# Editing a minibinder against the putative regulatory protein BWY84_00883

How does a small protein grip a surface that mixes oily side chains, charges and exposed backbone? Covering the oily groups is favorable, but polar groups that lose their water need new partners. The bacterial putative regulatory protein BWY84_00883 poses this problem at a strand flanked by helices. All structures and outcomes here are computed predictions, with no binding measurements behind them.

Target sequence: MELLNLGFDNAVVAARVISIIAVNSTPVRRMIETAENAGRLIDATHGKKVKSVVITDSGHYIISAIQPETLAARAEVLKQGQEKKPVKEPVKEKPKEPDKK

Starting minibinder, 63 residues: MEKIEYEFGTLFIEKRGKYLYYFFFDKNGELVFEIIGVNPKNKRLRKLFLKILKELIKFFKEQ

Co-folded model of the target and the binder:
């Protein structure tokens, strides 16, 4: 059973994690408020600034002060099997901004 | 890479290894949110993830 570290002695079973969301916009902040009002918010920030939301298969939203990129990197390490697969190119960049055309 | 057009923006989907990264851009081409879909092997979990994605796009629409 692999555990994803969320900081401050908080961890979640990696297999239960559905998604990791960057807290950098109003829609995400509203989603957090909705989860809190519904009693589904778990605070793993220990009072620090919220940087990530981890959503689990139980419908709980766990807020964390750890950068979403850091959590994603930890999740990738946990998913690594025995030997590296023949990965020609690891993820290096985000998709480019789409044109308005 | 895959993209899905909505009337108020565009969802970009990029596969990075086993995971799918979801980027939503508004009509002006600015990044609105970024989500990492972690391990959606189970059909139920995938359905739950799609619900979350839909709700997030809806919250943006109301912005």
């Amino acid at each position: 059973m692999e555990l994803l570290n969320l900081g401050f002695d908080n961890a979640v079973v990696a297999a239960r994690v559905i998604s990791i969301i960057a807290v950098n916009s109003t829609p995400v902040r509203r989603m957090i408020e909705t989860a809190e009002n519904a009693g589904r918010l778990i605070d793993a920030t220990h009072g620090k600034k919220v940087k990530s939301v981890v959503i689990t298969d139980s419908g709980h939203y766990i807020i964390s002060a750890i950068q979403p990129e850091t959590l994603a990197a930890r999740a990738e390490v946990l998913k690594q099997g025995q030997e590296k697969k023949p990965v020609k190119e690891p993820v290096k960049e985000k998709p480019k901004e789409p044109d308005k055309k | 890479m895959e993209k899905i057009e909505y009337e108020f923006g565009t969802l970009f989907i990029e596969k990075r290894g086993k995971y799918l990264y979801y980027f939503f851009f508004d009509k002006n081409g600015e990044l609105v949110f970024e989500i990492i879909g972690v391990n959606p092997k189970n059909k139920r979990l995938r359905k739950l993830f799609l619900k979350i994605l839909k709700e997030l796009i809806k919250f943006f629409k109301e912005q």

Edits always name binder positions. Each variant is made from the running best, initially the starting design, and compared with it.

## G17D/I36T

Binder loop residue Gly17 has no steady target contact. Ile36, on strand 4, makes a backbone hydrogen bond with target Ile20 and rests against target Ala72. Does binding get worse or better with G17D/I36T?

Worse, the prediction says. No reliable bound arrangement emerges. Threonine may be too small and polar here, but losing glycine's flexibility could also matter.

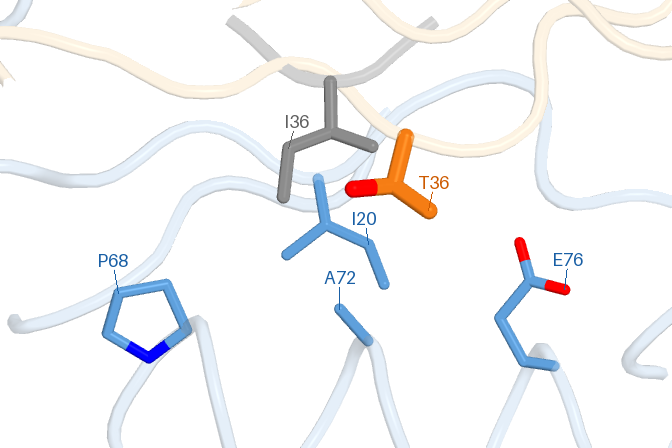
I36T near target Ile20 and Ala72, with the old side chain gray, the new one orange and target residues blue. Only one of the repeated predictions is pictured each time, with dashes for its possible hydrogen bonds; the description keeps to bonds found in a majority of the models.

## E14N/F60S

Binder Glu14, on strand 2, lacks a steady target partner, while helix residue Phe60 lies against target Pro27. Does E14N/F60S damage the interface?

No, binding is expected to hold. Asn14 grazes target Glu93 and Ser60 just reaches Pro27, suggesting that the ring at position 60 contributes little. Neither edit is kept.

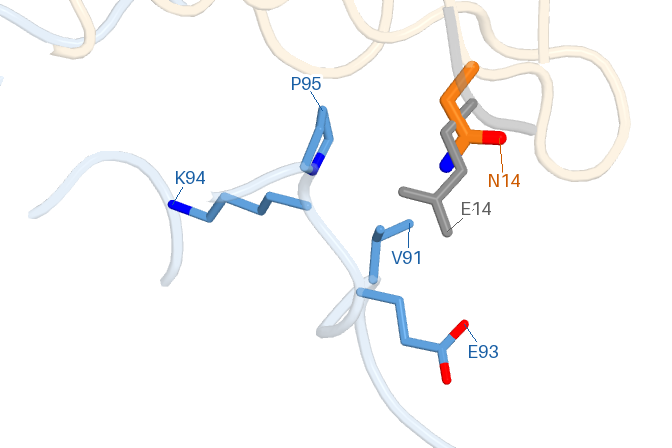
E14N beside target Val91, Glu93, Lys94 and Pro95.

## F25A/F49Y

Binder Phe25, on strand 3, makes no consistent target contact, and helix residue Phe49 meets target Ser19. Is F25A/F49Y a better binder than the running best?

No, it is predicted to be poorer, and its placement is uncertain. Alanine could leave a cavity in the binder, or tyrosine could bury an unpaired hydroxyl.

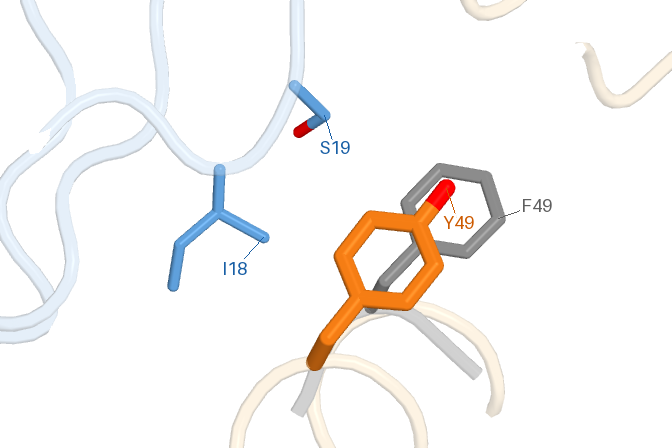
F49Y beside target Ile18 and Ser19.

## E34K/L56K

Binder Glu34, on strand 4, pairs backbones with target Ala22 and sits near the like charge of target Glu69. Leu56, in the binder helix, touches target Pro27, Val28 and Met31. Does E34K/L56K weaken or strengthen binding?

It weakens predicted binding, leaving no dependable pose. Lys34 should relieve the repulsion, so placing charged Lys56 on an oily patch seems the likelier cause, though neither edit is tested alone.

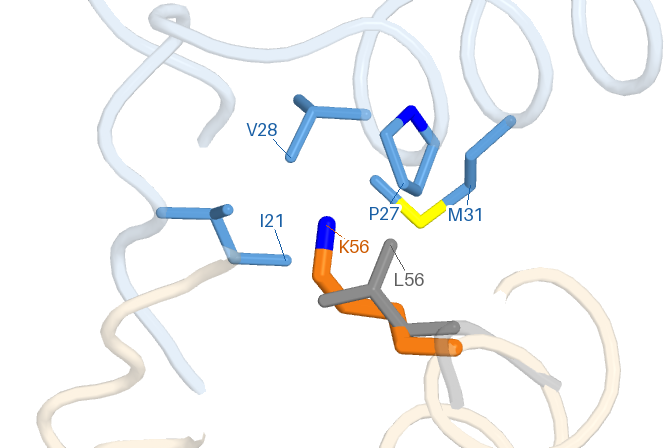
L56K laid onto the earlier design's pose, near target Pro27, Val28 and Met31.

## V38I

Binder loop residue Val38 touches target Val17, Ser19 and Ile20 and shares a backbone hydrogen bond with target Ile18. Does V38I harm the interface?

No, modelled binding holds. Ile38 meets target Ile18, Ser19, Ile20 and Ala72, but the backbone bond disappears, and binder Leu56 leaves target Pro27 and Val28. Gains and losses may cancel, and the starting design stays.

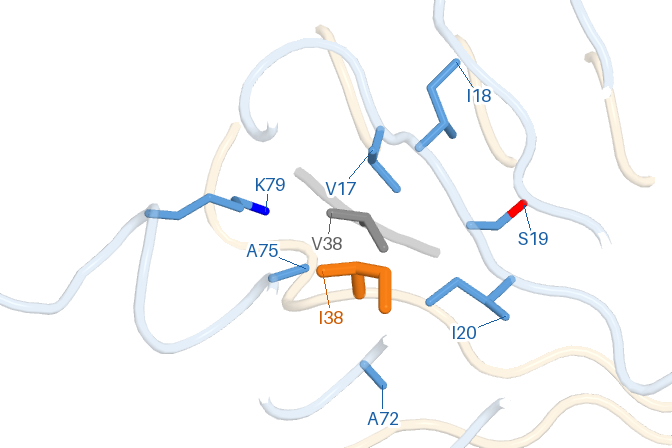
V38I among target Val17, Ile18, Ser19, Ile20 and Ala72.

## F23Y/V38I

Binder Phe23, on strand 3, has no stable target contact, while Val38 lies along the target strand. Does F23Y/V38I outperform the running best?

No, it is a poorer binder in the prediction, with no trustworthy placement. Since V38I alone is neutral, suspicion falls on the added hydroxyl, by itself or in combination.

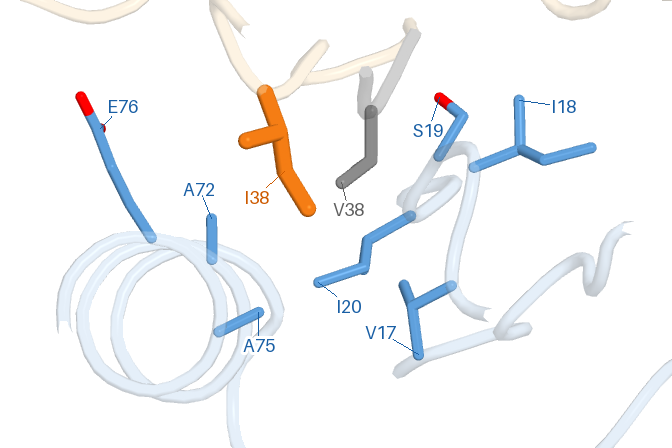
V38I with target Val17, Ile20, Ala72 and Ala75.

## F25L/F49Y

Binder Phe25 has no regular target partner, and Phe49 rests on target Ser19. Is binding worse or better with F25L/F49Y?

Worse, as computed, and again the pose is unresolved. Both Tyr49 variants suffer, which suggests an unwelcome hydroxyl, but both also remove the Phe25 ring, which may support the fold.

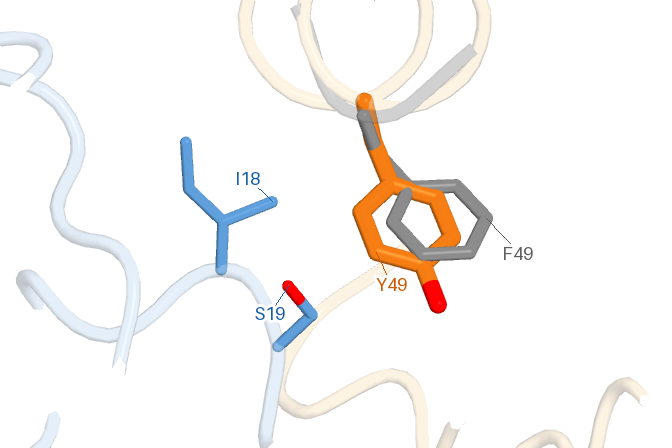
F49Y laid onto the earlier design's pose, beside target Ile18 and Ser19.

## I52L/F59R

In the binder helix, Ile52 contacts target Ile55, and Phe59 covers target Pro27, Arg30 and Met31. Does I52L/F59R damage the interface?

Yes, predicted binding suffers, and the binder cannot be placed reliably. Arg59 may repel target Arg30, while leucine's different branching may fit less well.

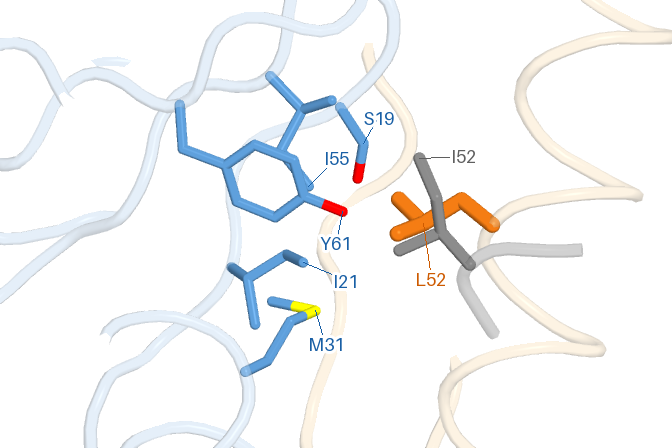
I52L near target Ile21, Met31 and Ile55.

## R16I/F24W

Neither binder Arg16, on strand 2, nor Phe24, on strand 3, steadily touches the target. Is R16I/F24W an improvement on the running best?

No, it is expected to bind more poorly. No convincing pose appears, and the contacts do not explain why.

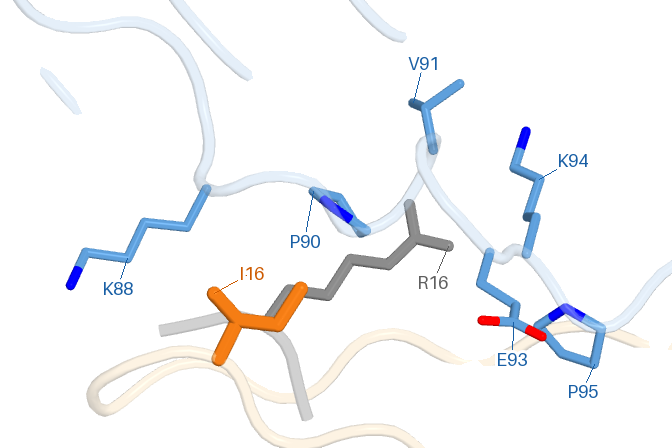
R16I near target Pro90, Val91, Glu93 and Pro95.

## Y19Q

Binder Tyr19, on strand 3, leans on target Glu76. Does binding get worse or better with Y19Q?

Far better, by prediction, and this becomes the running best. Gln19 touches target Ala72 and hydrogen-bonds to its backbone. The pose shifts: binder Glu34 gains a hydrogen bond to target Asn24, while binder Leu45 and Leu56 lose some packing. A slim amide probably suits this spot on the target helix better than a bulky ring.

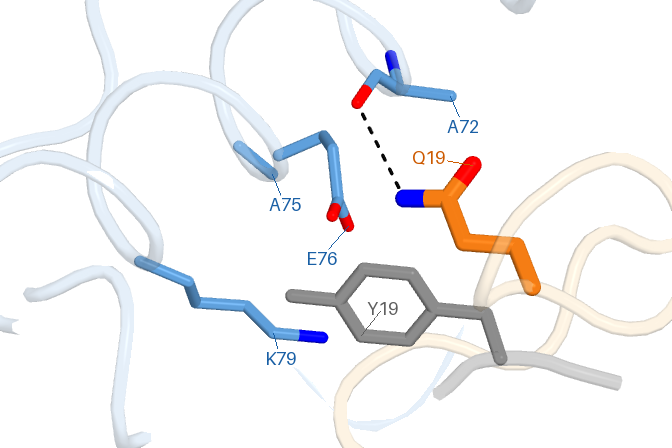
Y19Q beside target Ala72, Ala75, Glu76 and Lys79.

## Y21I/E34D

Binder Tyr21, on strand 3, brushes target Glu69. Binder Glu34 sits near that same acid, pairs with target Ala22 and hydrogen-bonds to target Asn24. Does Y21I/E34D hurt the interface?

Yes, computed binding suffers greatly, with no credible pose. Aspartate may be too short to preserve glutamate's contacts, and isoleucine lacks the ring's reach.

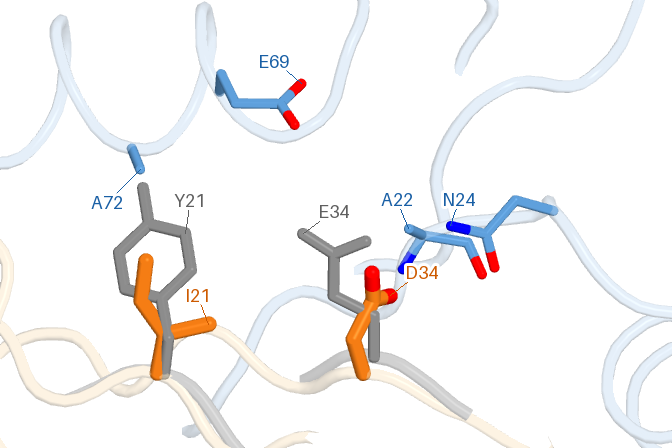
Y21I/E34D laid onto the earlier design's pose, with target Ala22, Asn24, Glu69 and Ala72.

## Q19W

Binder Gln19 hydrogen-bonds to the backbone of target Ala72. Is Q19W a better binder than the running best?

No, its predicted binding is poorer. Trp19 lies on target Ala75 and Glu76, the pose moves, and binder Val38 loses target Val17 and Ile20. Packing gained by the binder helix apparently cannot repay these losses and the missing hydrogen bond.

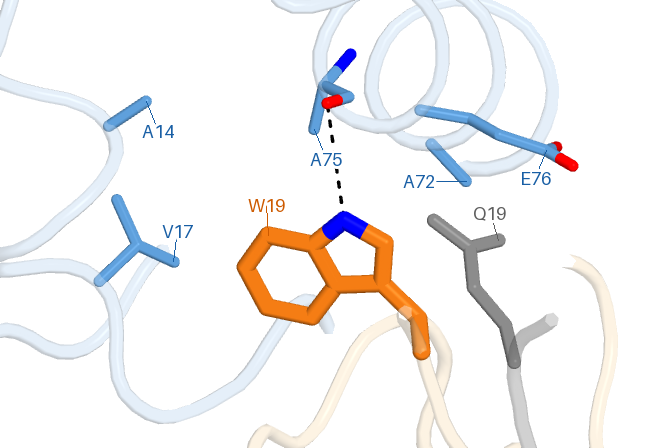
Q19W near target Ala72, Ala75 and Glu76.

## K18S/V38I

Binder loop residue Lys18 rests against target Glu76. Val38 touches target Val17 and Ile20 and pairs backbones with target Ile18. Does K18S/V38I weaken or strengthen binding?

It greatly strengthens predicted binding, and both edits carry forward. Ser18 hydrogen-bonds to target Glu76 and Lys79. Ile38 keeps valine's contacts, adds target Ser19, Ala72 and Ala75, and bonds through its backbone to Lys79. Serine may allow a closer approach that isoleucine exploits. V38I was neutral in a different background, so the credit cannot be divided.

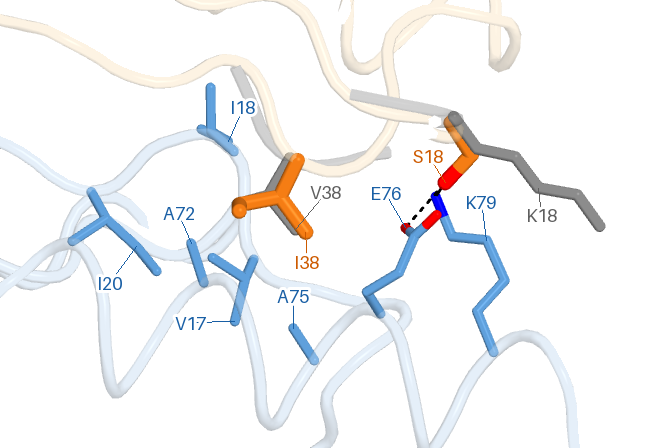
K18S/V38I with the old binder laid onto the new pose, near target Val17, Ile20, Glu76 and Lys79.

## Q19W/V32Q

Binder Gln19 still engages target Ala72. Val32, on strand 4, touches target Pro27 and bonds through its backbone to target Ser25. Does Q19W/V32Q damage the interface?

Yes, modelled binding suffers badly. Trp19 again trades the Ala72 bond for target Ala75 and Glu76, and binder Ile35 and Ile38 lose packing. Gln32 keeps Ser25 but leaves Pro27. Tryptophan's earlier result suggests that it bears some of the blame.

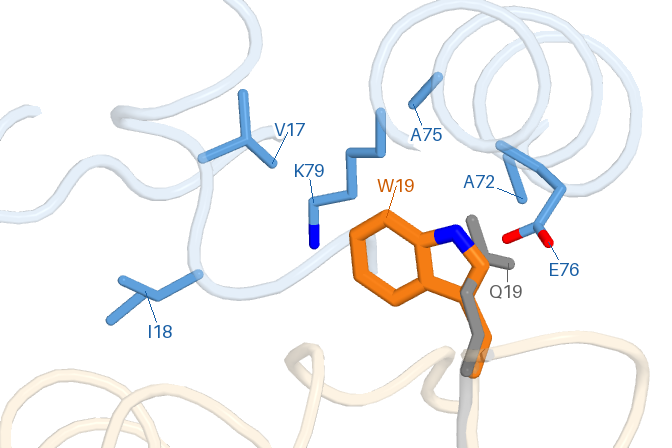
Q19W with target Ala72, Ala75, Glu76 and Lys79.

## Q19F/F59I

Binder Gln19 bonds to target Ala72, and Phe59 now contacts target Pro27 and Met31. Does Q19F/F59I beat the running best?

No, they are predicted to be on par, and the variant is set aside. Phe19 meets target Ala75 and Glu76, while Ile59 keeps its position's contacts and adds target Arg30. Binder Ser18 loses its bond to target Lys79. Either both edits are tolerated or their effects offset.

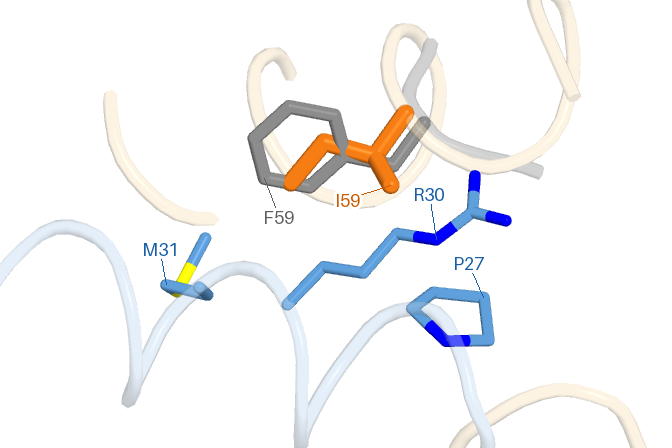
F59I beside target Pro27, Arg30 and Met31.

## Y21W/F59I

Binder Tyr21 now only skims target Ala72, and Phe59 lies on target Pro27 and Met31. Is binding worse or better with Y21W/F59I?

Better, the prediction says, and both edits are kept. Trp21 presses against target Glu69 and Ala72, and Ile59 again adds target Arg30, although binder Ile38 loses some packing and its backbone bond with target Ile18. The broader indole plausibly covers more of the target helix, but neither edit is isolated.

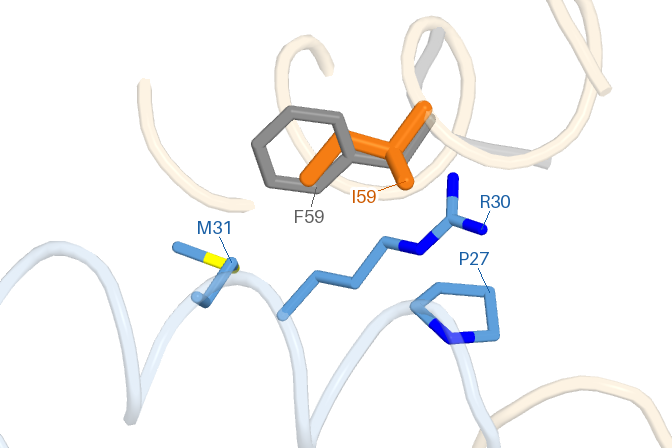
F59I with target Pro27, Arg30 and Met31.

## What the target wants from a binder

The overall best carries K18S/Y19Q/Y21W/V38I/F59I. Its interface is confidently modelled, and it is predicted to bind far better than the start.

Final sequence: MEKIEYEFGTLFIEKRGSQLWYFFFDKNGELVFEIIGINPKNKRLRKLFLKILKELIKIFKEQ

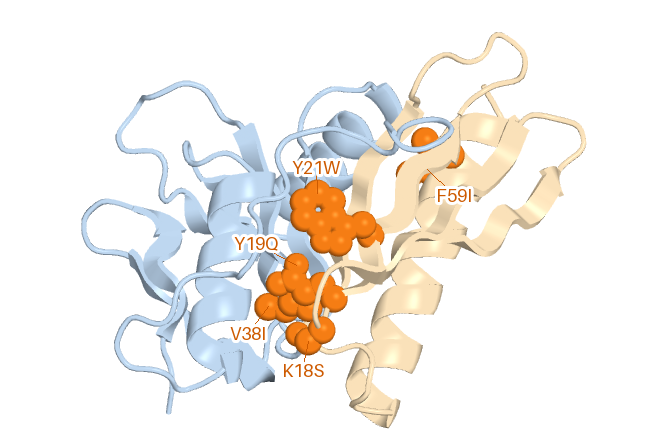
The whole final complex, with the target pale blue, the binder pale orange and side chains that differ from the start as orange spheres.

The predictions favor a binder strand whose positions 34 and 36 pair with the backbone of target Ala22 and Ile20, supported by branched hydrophobic side chains at 32, 35, 36 and 38. They favor nonpolar binder helix residues at 49, 52, 56 and 59, covering target Ile18, Ile55, Pro27 and Met31. Along the target helix from Glu69 to Lys79, they favor a small hydrogen-bonding residue at binder position 18, glutamine at 19 and probably a broad aromatic at 21.

The clearest thing to avoid is tyrosine or tryptophan at binder position 19. More tentatively, because the edits come in pairs, the predictions disfavor positive charge at 56 or 59, added hydroxyls at 23 or 49, and shorter side chains at 34 or 36.